# Reading a nanobody interface with a glutaredoxin domain protein

The target is a glutaredoxin domain-containing protein from a viral metagenome: MEETFVKPEEKAYTIYSKSGCPNCIKVKNFLQEKKQSFRVIDCDDYLIEDKELFLNIIQQLANKSVKTFPMVFHNGKFVGGFEDTINHFDVLNAFSDTDF

The starting binder is a nanobody (VHH): QVKLEESGGGLVQAGRSLRLSCAASEHLSSDYGVGWFRQAPGKERESVAVINLRKGKISYADSVKGRFTISRDNAKKTLYLQMNSLKPEDTAVYYCAAIDFSEGLYASWGQGTQVTVSS

Computed backbone of the complex, before any changes:
């Protein structure tokens, strides 16, 4: 798994998703509606292979314990689940790139 | 991560004024954007007034221009929203939020404070 693990995108949202996850669908729809670049990583095979190893890799990438889907990153930094992604986008979107 | 706490909400008659406060747990550097957002029942959350702390640039939603003023007191680590000539349409939960535009891009949100404007 460690050698084949797909890491978060450096310049986009990344959604670690699984089957049977309503909030995974919600966050995909939210980012699509907001016309954001995002990649979906299907984690079903990771979870079948070794769930504990998967969660440890996510914990290292997020620098915190994360056990619930979706697991969302932006530009390589951990954002959170569905509600966290809404919050992150809403405040980020209130500022234009030229303001900084 | 900075913590934010709103206060000053309540019930107020149309045409009157209210001032909201947002206390920050630590000083916000010039790498921050900070501001006020609101969400009315059944509506999407919208920005009301935001400040780019590096340039001092302030932006207001069209619906509040001329009536609302954002300001801050650095010594008290507090952000304010002065809301004048309030209308029933201003009824919402008001949130303080900040985002650090340094490497982390971390966002912080307060719990919200209810503002209800009666006719």
């Amino acid at each position: 798994m460690e050698e084949t693990f797909v890491k978060p995108e450096e310049k986009a949202y990344t959604i670690y998703s699984k089957s049977g996850c309503p909030n995974c669908i919600k966050v995909k729809n939210f980012l699509q509606e907001k016309k954001q670049s995002f990649r979906v990583i299907d984690c079903d095979d990771y979870l079948i292979e070794d769930k504990e190893l998967f969660l440890n890799i996510i914990q290292q990438l997020a620098n915190k314990s994360v056990k619930t889907f979706p697991m969302v990153f932006h530009n390589g930094k951990f954002v959170g689940g569905f509600e966290d992604t809404i919050n992150h986008f809403d405040v980020l979107n209130a500022f234009s790139d030229t303001d900084f | 991560q900075v913590k934010l706490e709103e206060s000053g909400g309540g019930l107020v008659q149309a045409g009157r004024s209210l001032r909201l406060s947002c206390a920050a747990s630590e000083h916000l550097s010039s790498d921050y954007g900070v501001g006020w957002f609101r969400q009315a029942p059944g509506k999407e959350r919208e920005s009301v007034a935001v400040i780019n702390l590096r340039k001092g640039k302030i932006s207001y939603a069209d619906s509040v221009k001329g009536r609302f003023t954002i300001s801050r007191d650095n010594a008290k680590k507090t952000l304010y929203l002065q809301m004048n000539s309030l209308k029933p349409e201003d009824t919402a939960v008001y949130y303080c939020a900040a985002i650090d535009f340094s490497e982390g891009l971390y966002a912080s949100w307060g719990q919200g404070t209810q503002v209800t404007v009666s006719s």

The site centres on the target's mostly helical stretch from N87 to F100. The nanobody's framework and CDR3 meet target N87, D90 and V91, while CDR2 and CDR3 reach target F95, D99 and F100. Numbering is sequential along each chain, without an antibody scheme.

All structures and changes in binding here are computed, not measured. Each candidate makes replacements in the baseline, the best nanobody so far.

## Candidate 1

Q: What does K55G do in CDR2?

A: It ranks about level, and the baseline stays. Glycine gives up the lysine's hydrogen bond to the target T98 backbone, and binder N52 stops packing on target D99. Those contacts appear dispensable here.

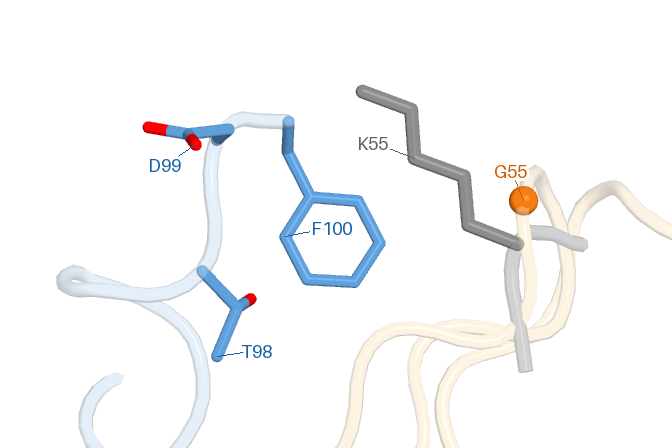
K55G near target T98, D99 and F100, with old side chains gray, new ones orange and target residues blue. Here and below, any dashes link polar atoms that lie close in one sampled model; the text goes by what most predictions agree on, which may be fewer bonds.

## Candidate 2

Q: How does Y32Q+K57R, in CDR1 and CDR2, fare?

A: It is a better predicted binder and becomes the baseline. Y32 only grazed target F100, and glutamine makes no lasting contact. R57 keeps the salt bridge to target D99 and adds a hydrogen bond to target S96. Arginine's extra donors may help, though neither replacement is tested alone.

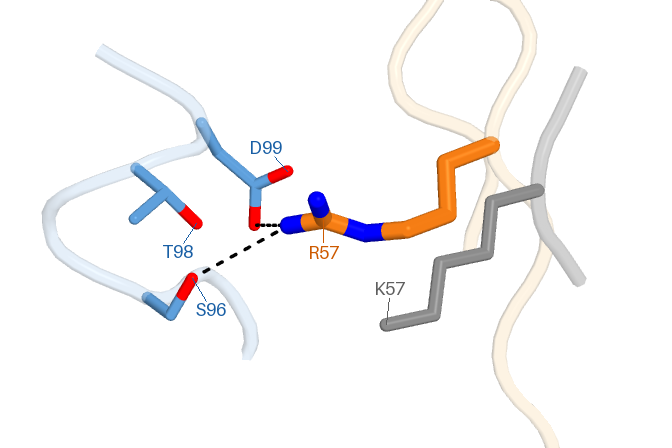
K57R beside target S96, T98 and D99.

## Candidate 3

Q: What follows from G33R+I51L+F101Y, one replacement in each CDR?

A: A large predicted loss. Binder G33 and I51 brushed target F95, while F101 packed against target F95 and F100. Arginine and tyrosine bring bulk and polarity to this aromatic patch, but without a reliable pose the cause stays open.

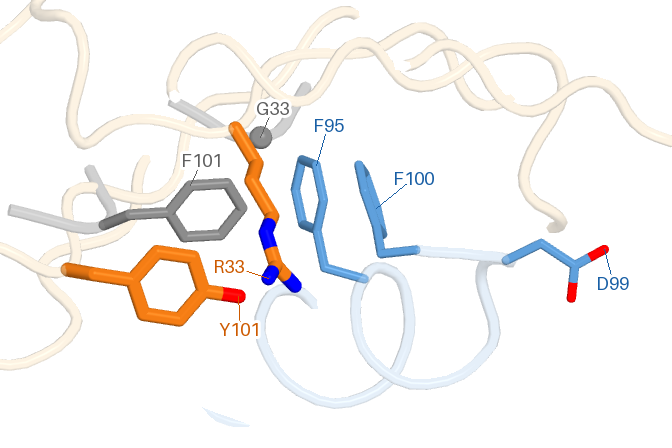
F101Y and G33R with target F95, D99 and F100.

## Candidate 4

Q: And R57Y+F101G+A107H, across CDR2 and CDR3?

A: This ranks far lower, with no trustworthy pose. It removes the arginine paired with target D99 and the ring against target F95 and F100, and enlarges the alanine resting on target H88. Any of these could contribute.

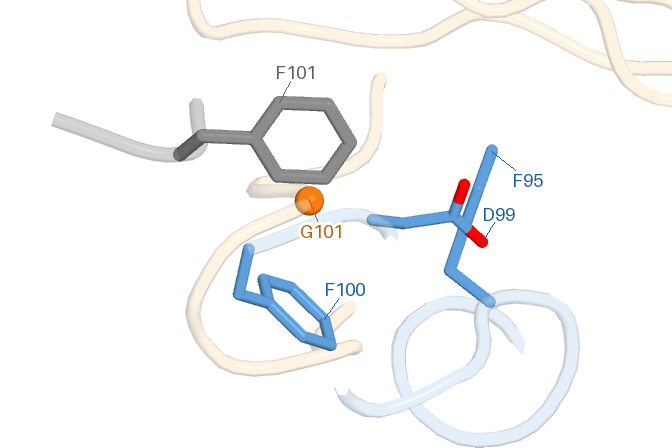
F101G near target F95, D99 and F100, with the variant laid onto the earlier pose.

## Candidate 5

Q: How does F101L+E103D+A107V, all in CDR3, compare?

A: It ranks higher, and all three replacements carry forward. L101 keeps target F100 but releases F95. Where E103 had no stable partner, D103 packs against target K77 and forms a salt bridge. V107 extends alanine's contact with target H88 to V91.

Binder L105 also reaches target K77, and the backbone hydrogen bond to target H88 passes from L105 to G104. The new charge pair and wider packing plausibly help, but their effects cannot be separated.

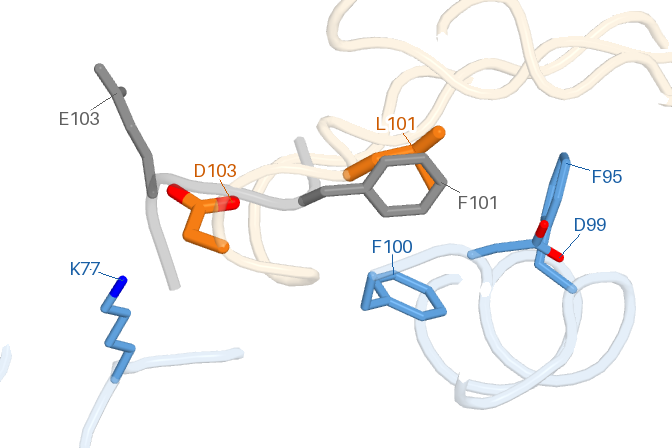
F101L and E103D with target K77, F95, D99 and F100.

## Candidate 6

Q: What about N52D+K55R+D103E, in CDR2 and CDR3?

A: It is a much poorer predicted binder. N52 hydrogen-bonded to target D99, whereas D52 only skims target F95, perhaps repelled by D99's like charge. R55 loses the bond to target T98, and the longer E103 loses the bridge to target K77. Similar side chains need not preserve contacts.

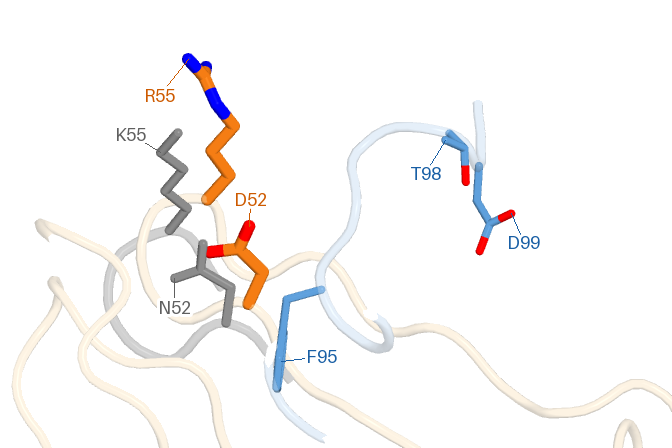
N52D and K55R near target F95, T98 and D99.

## Candidate 7

Q: What does R57Y do by itself?

A: It ranks far lower. Neutral tyrosine cannot replace the salt bridge to target D99 and finds no other partner, while binder K55 lets go of target T98. This suggests that position 57 needs positive charge.

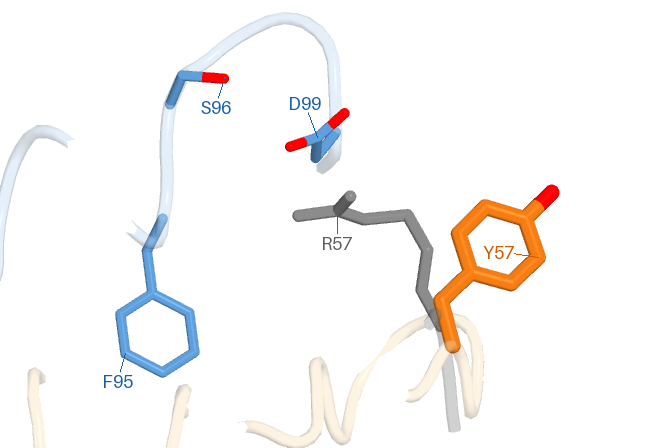
R57Y beside target F95, S96 and D99.

## Candidate 8

Q: How does CDR3 respond to I99L+L101R+G104P?

A: With a large predicted loss and no dependable pose. Binder I99 lay against target V91, L92, F95 and F100, and L101 against F100. Leucine changes the branching, arginine adds charge, and proline constrains the backbone that bonded to target H88. No single cause can be assigned.

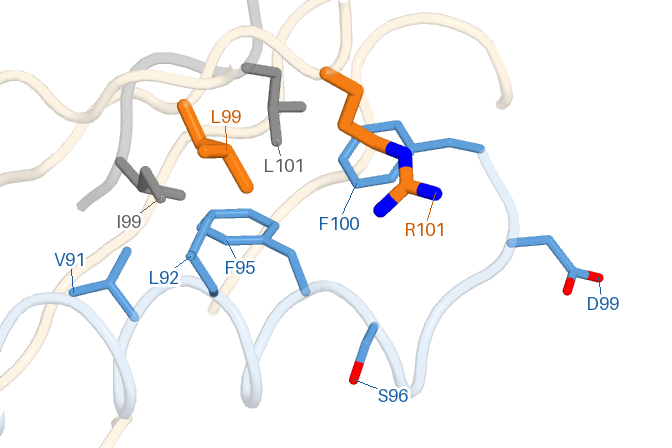
I99L and L101R with target V91, L92, F95, S96, D99 and F100.

## Candidate 9

Q: What happens with G104Y in CDR3?

A: The candidate ranks far lower. Tyrosine keeps the backbone bond to target H88 and adds packing on target L92. However, binder N52, K55 and I99 lose contacts with target D99, T98 and F100, respectively. The ring may disturb how the neighbouring loops sit.

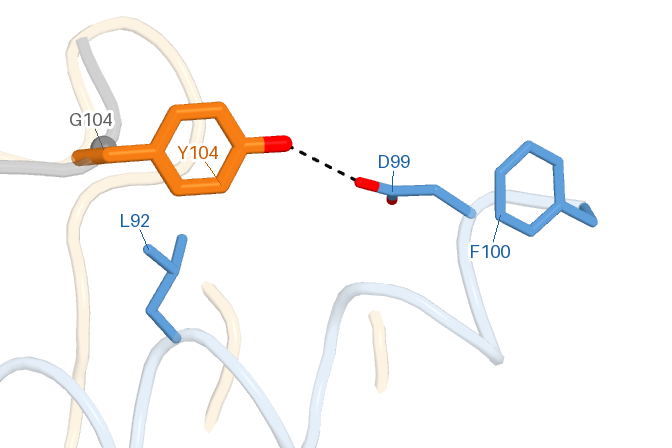
G104Y near target L92, D99 and F100.

## Candidate 10

Q: Where does N52S+A98E+G104F, in CDR2 and CDR3, land?

A: It is a far poorer predicted binder. S52 trades target D99 for F95, and E98 loses alanine's faint touch on target V91. F104 exchanges the backbone bond for packing on target H88, V91, L92 and F95. Meanwhile, framework contacts with target K34, N87 and A94 are lost, possibly outweighing that packing.

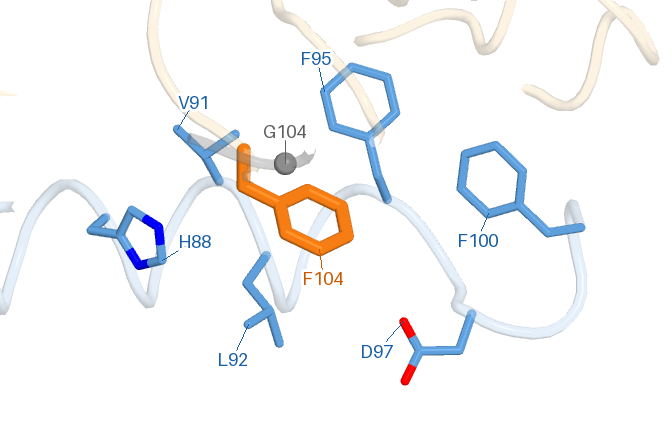
G104F among target H88, V91, L92, F95, D97 and F100.

## Candidate 11

Q: What comes of G33V+L101R, in CDR1 and CDR3?

A: A large predicted loss. V33 presses on target F95, D99 and F100, where glycine hardly reached, and R101 still meets F100. The pose shifts, breaking the links from framework F37, E44 and R45 to target V91, K34 and N87. Added bulk may displace the nanobody.

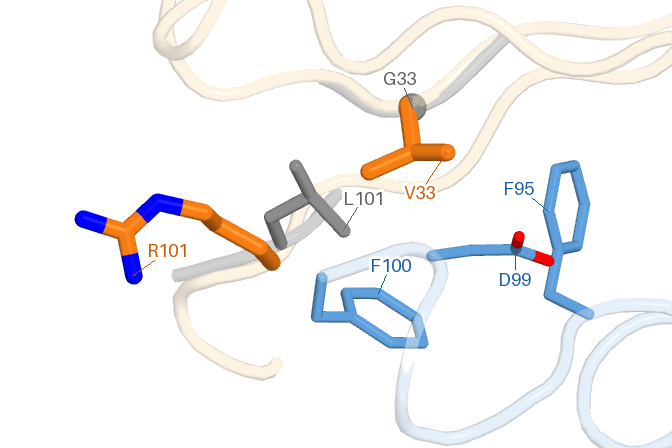
G33V and L101R with target F95, D99 and F100, the old binder laid onto the new pose.

## Candidate 12

Q: How does I51V+G104D, in CDR2 and CDR3, rank?

A: Far lower. Position 51 still just brushes target F95. D104 keeps the backbone bond to target H88 and adds a hydrogen bond to target H74, but binder N52 and K55 lose target D99 and T98. Every replacement tried at 104 accompanies a loss, suggesting that glycine's size or flexibility matters.

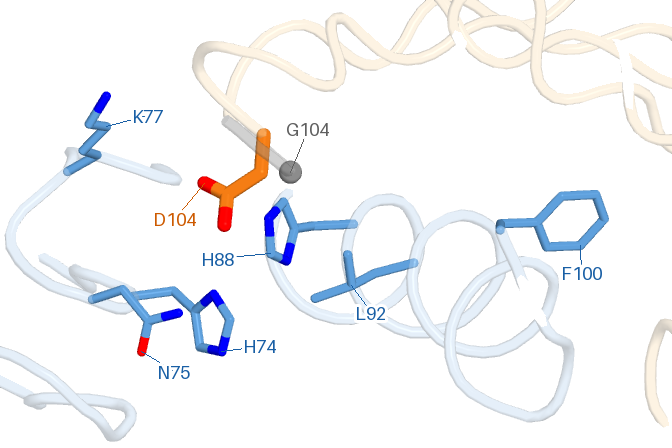
G104D with target H74, N75, K77, H88, L92 and F100.

## Candidate 13

Q: What is the effect of L105G in CDR3?

A: It makes a much poorer predicted binder. Leucine's packing on target K77 disappears. CDR3 gains backbone bonds to target H74, N75 and H88, but framework E44 and R45 lose their salt bridges. The side chain may act as a support that positions the nanobody.

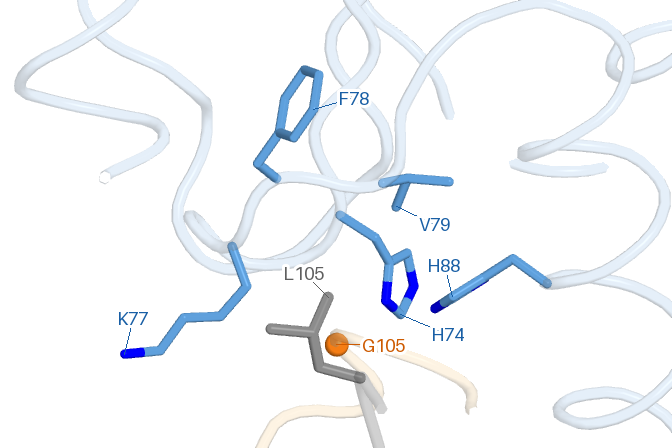
L105G beside target H74, K77, F78, V79 and H88.

## Candidate 14

Q: And L105I at the same position?

A: This is a predicted gain, and it becomes the baseline. Isoleucine keeps the packing on target K77 and also reaches target H74. Branching closer to the backbone probably fits this strand surface better while preserving the hydrophobic bulk.

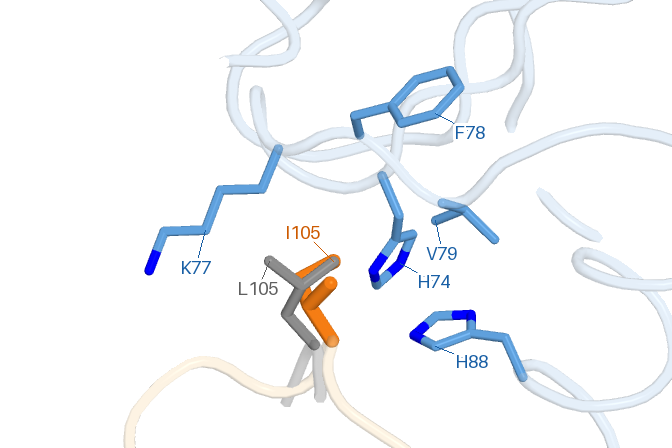
L105I beside target H74, K77, F78, V79 and H88.

## Candidate 15

Q: What does N52V do in CDR2?

A: It ranks lower. Valine packs on target F95 and T98 but cannot make asparagine's side-chain hydrogen bond to target D99. Binder R57 also loses its bridge to D99. Aspartate and serine lost D99 too, so the amide seems especially suited here.

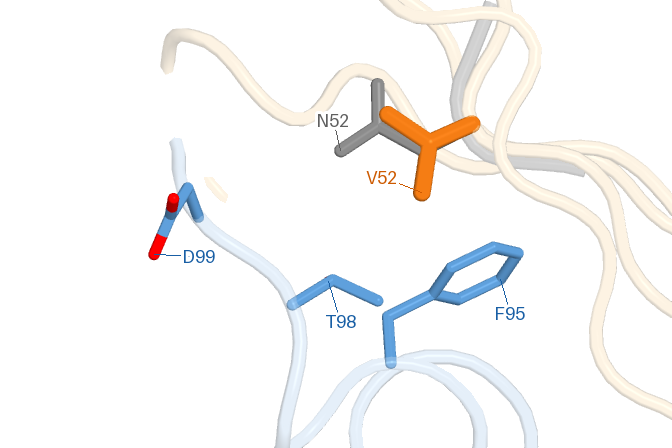
N52V near target F95, T98 and D99.

## Candidate 16

Q: How does G33I+R57M+A97I, in CDR1, CDR2 and CDR3, fare?

A: It brings a large predicted loss. I33 packs on target F100, uncharged M57 forfeits the bridge to target D99, and I97 reaches target V91 as faintly as alanine did. The pose moves, as with G33V+L101R, so crowding at 33 may compound the missing charge.

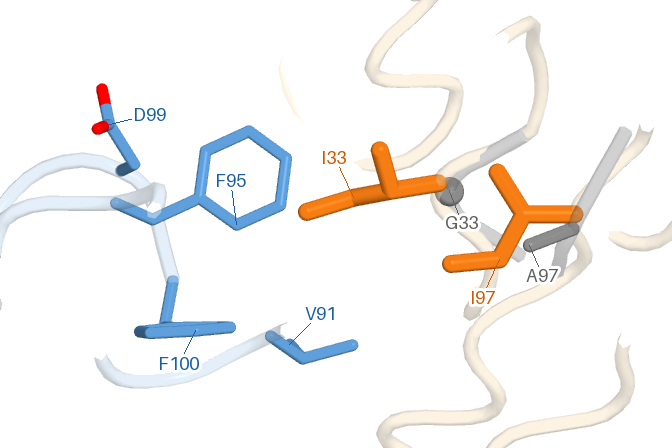
G33I and A97I with target V91, F95, D99 and F100, the old binder laid onto the new pose.

## What this target wants

The best design carries Y32Q+K57R+F101L+E103D+A107V+L105I. It is a far better predicted binder than the start, with a confidently modelled interface.

Final sequence: QVKLEESGGGLVQAGRSLRLSCAASEHLSSDQGVGWFRQAPGKERESVAVINLRKGRISYADSVKGRFTISRDNAKKTLYLQMNSLKPEDTAVYYCAAIDLSDGIYVSWGQGTQVTVSS

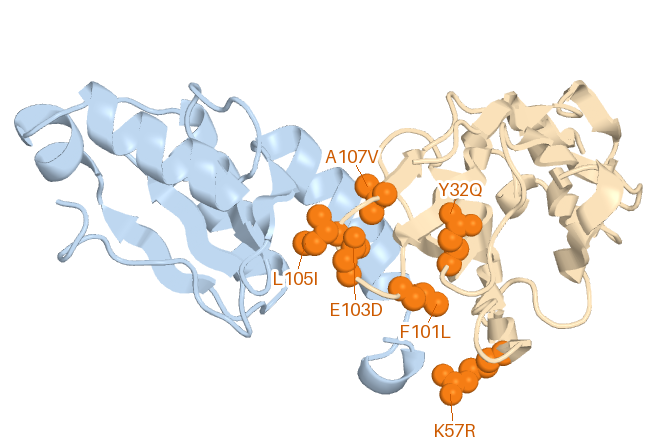
The final complex, with the target pale blue, the binder pale orange and changed side chains as orange spheres.

The predictions favor a hydrophobic centre. Binder I99 covers target V91, L92, F95 and F100, supported by V50, L101 and V107. Framework F37 and W109 pack on the target helix and R45 pairs with target D90, though these three are never varied.

At the edges, the predictions favor binder R57's charge and N52's amide for target D99, and a branched hydrophobe at 105 against target H74 and K77. The short acid D103 also pairs with K77, although its separate contribution is unknown. K55 appears optional.

The predictions argue against removing the charge at 57, stripping the side chain at 105 or replacing G104. Bulk at 33 also looks unfavorable, though it is tested only in combinations. New contacts seem worthwhile when the rest of the interface stays in place.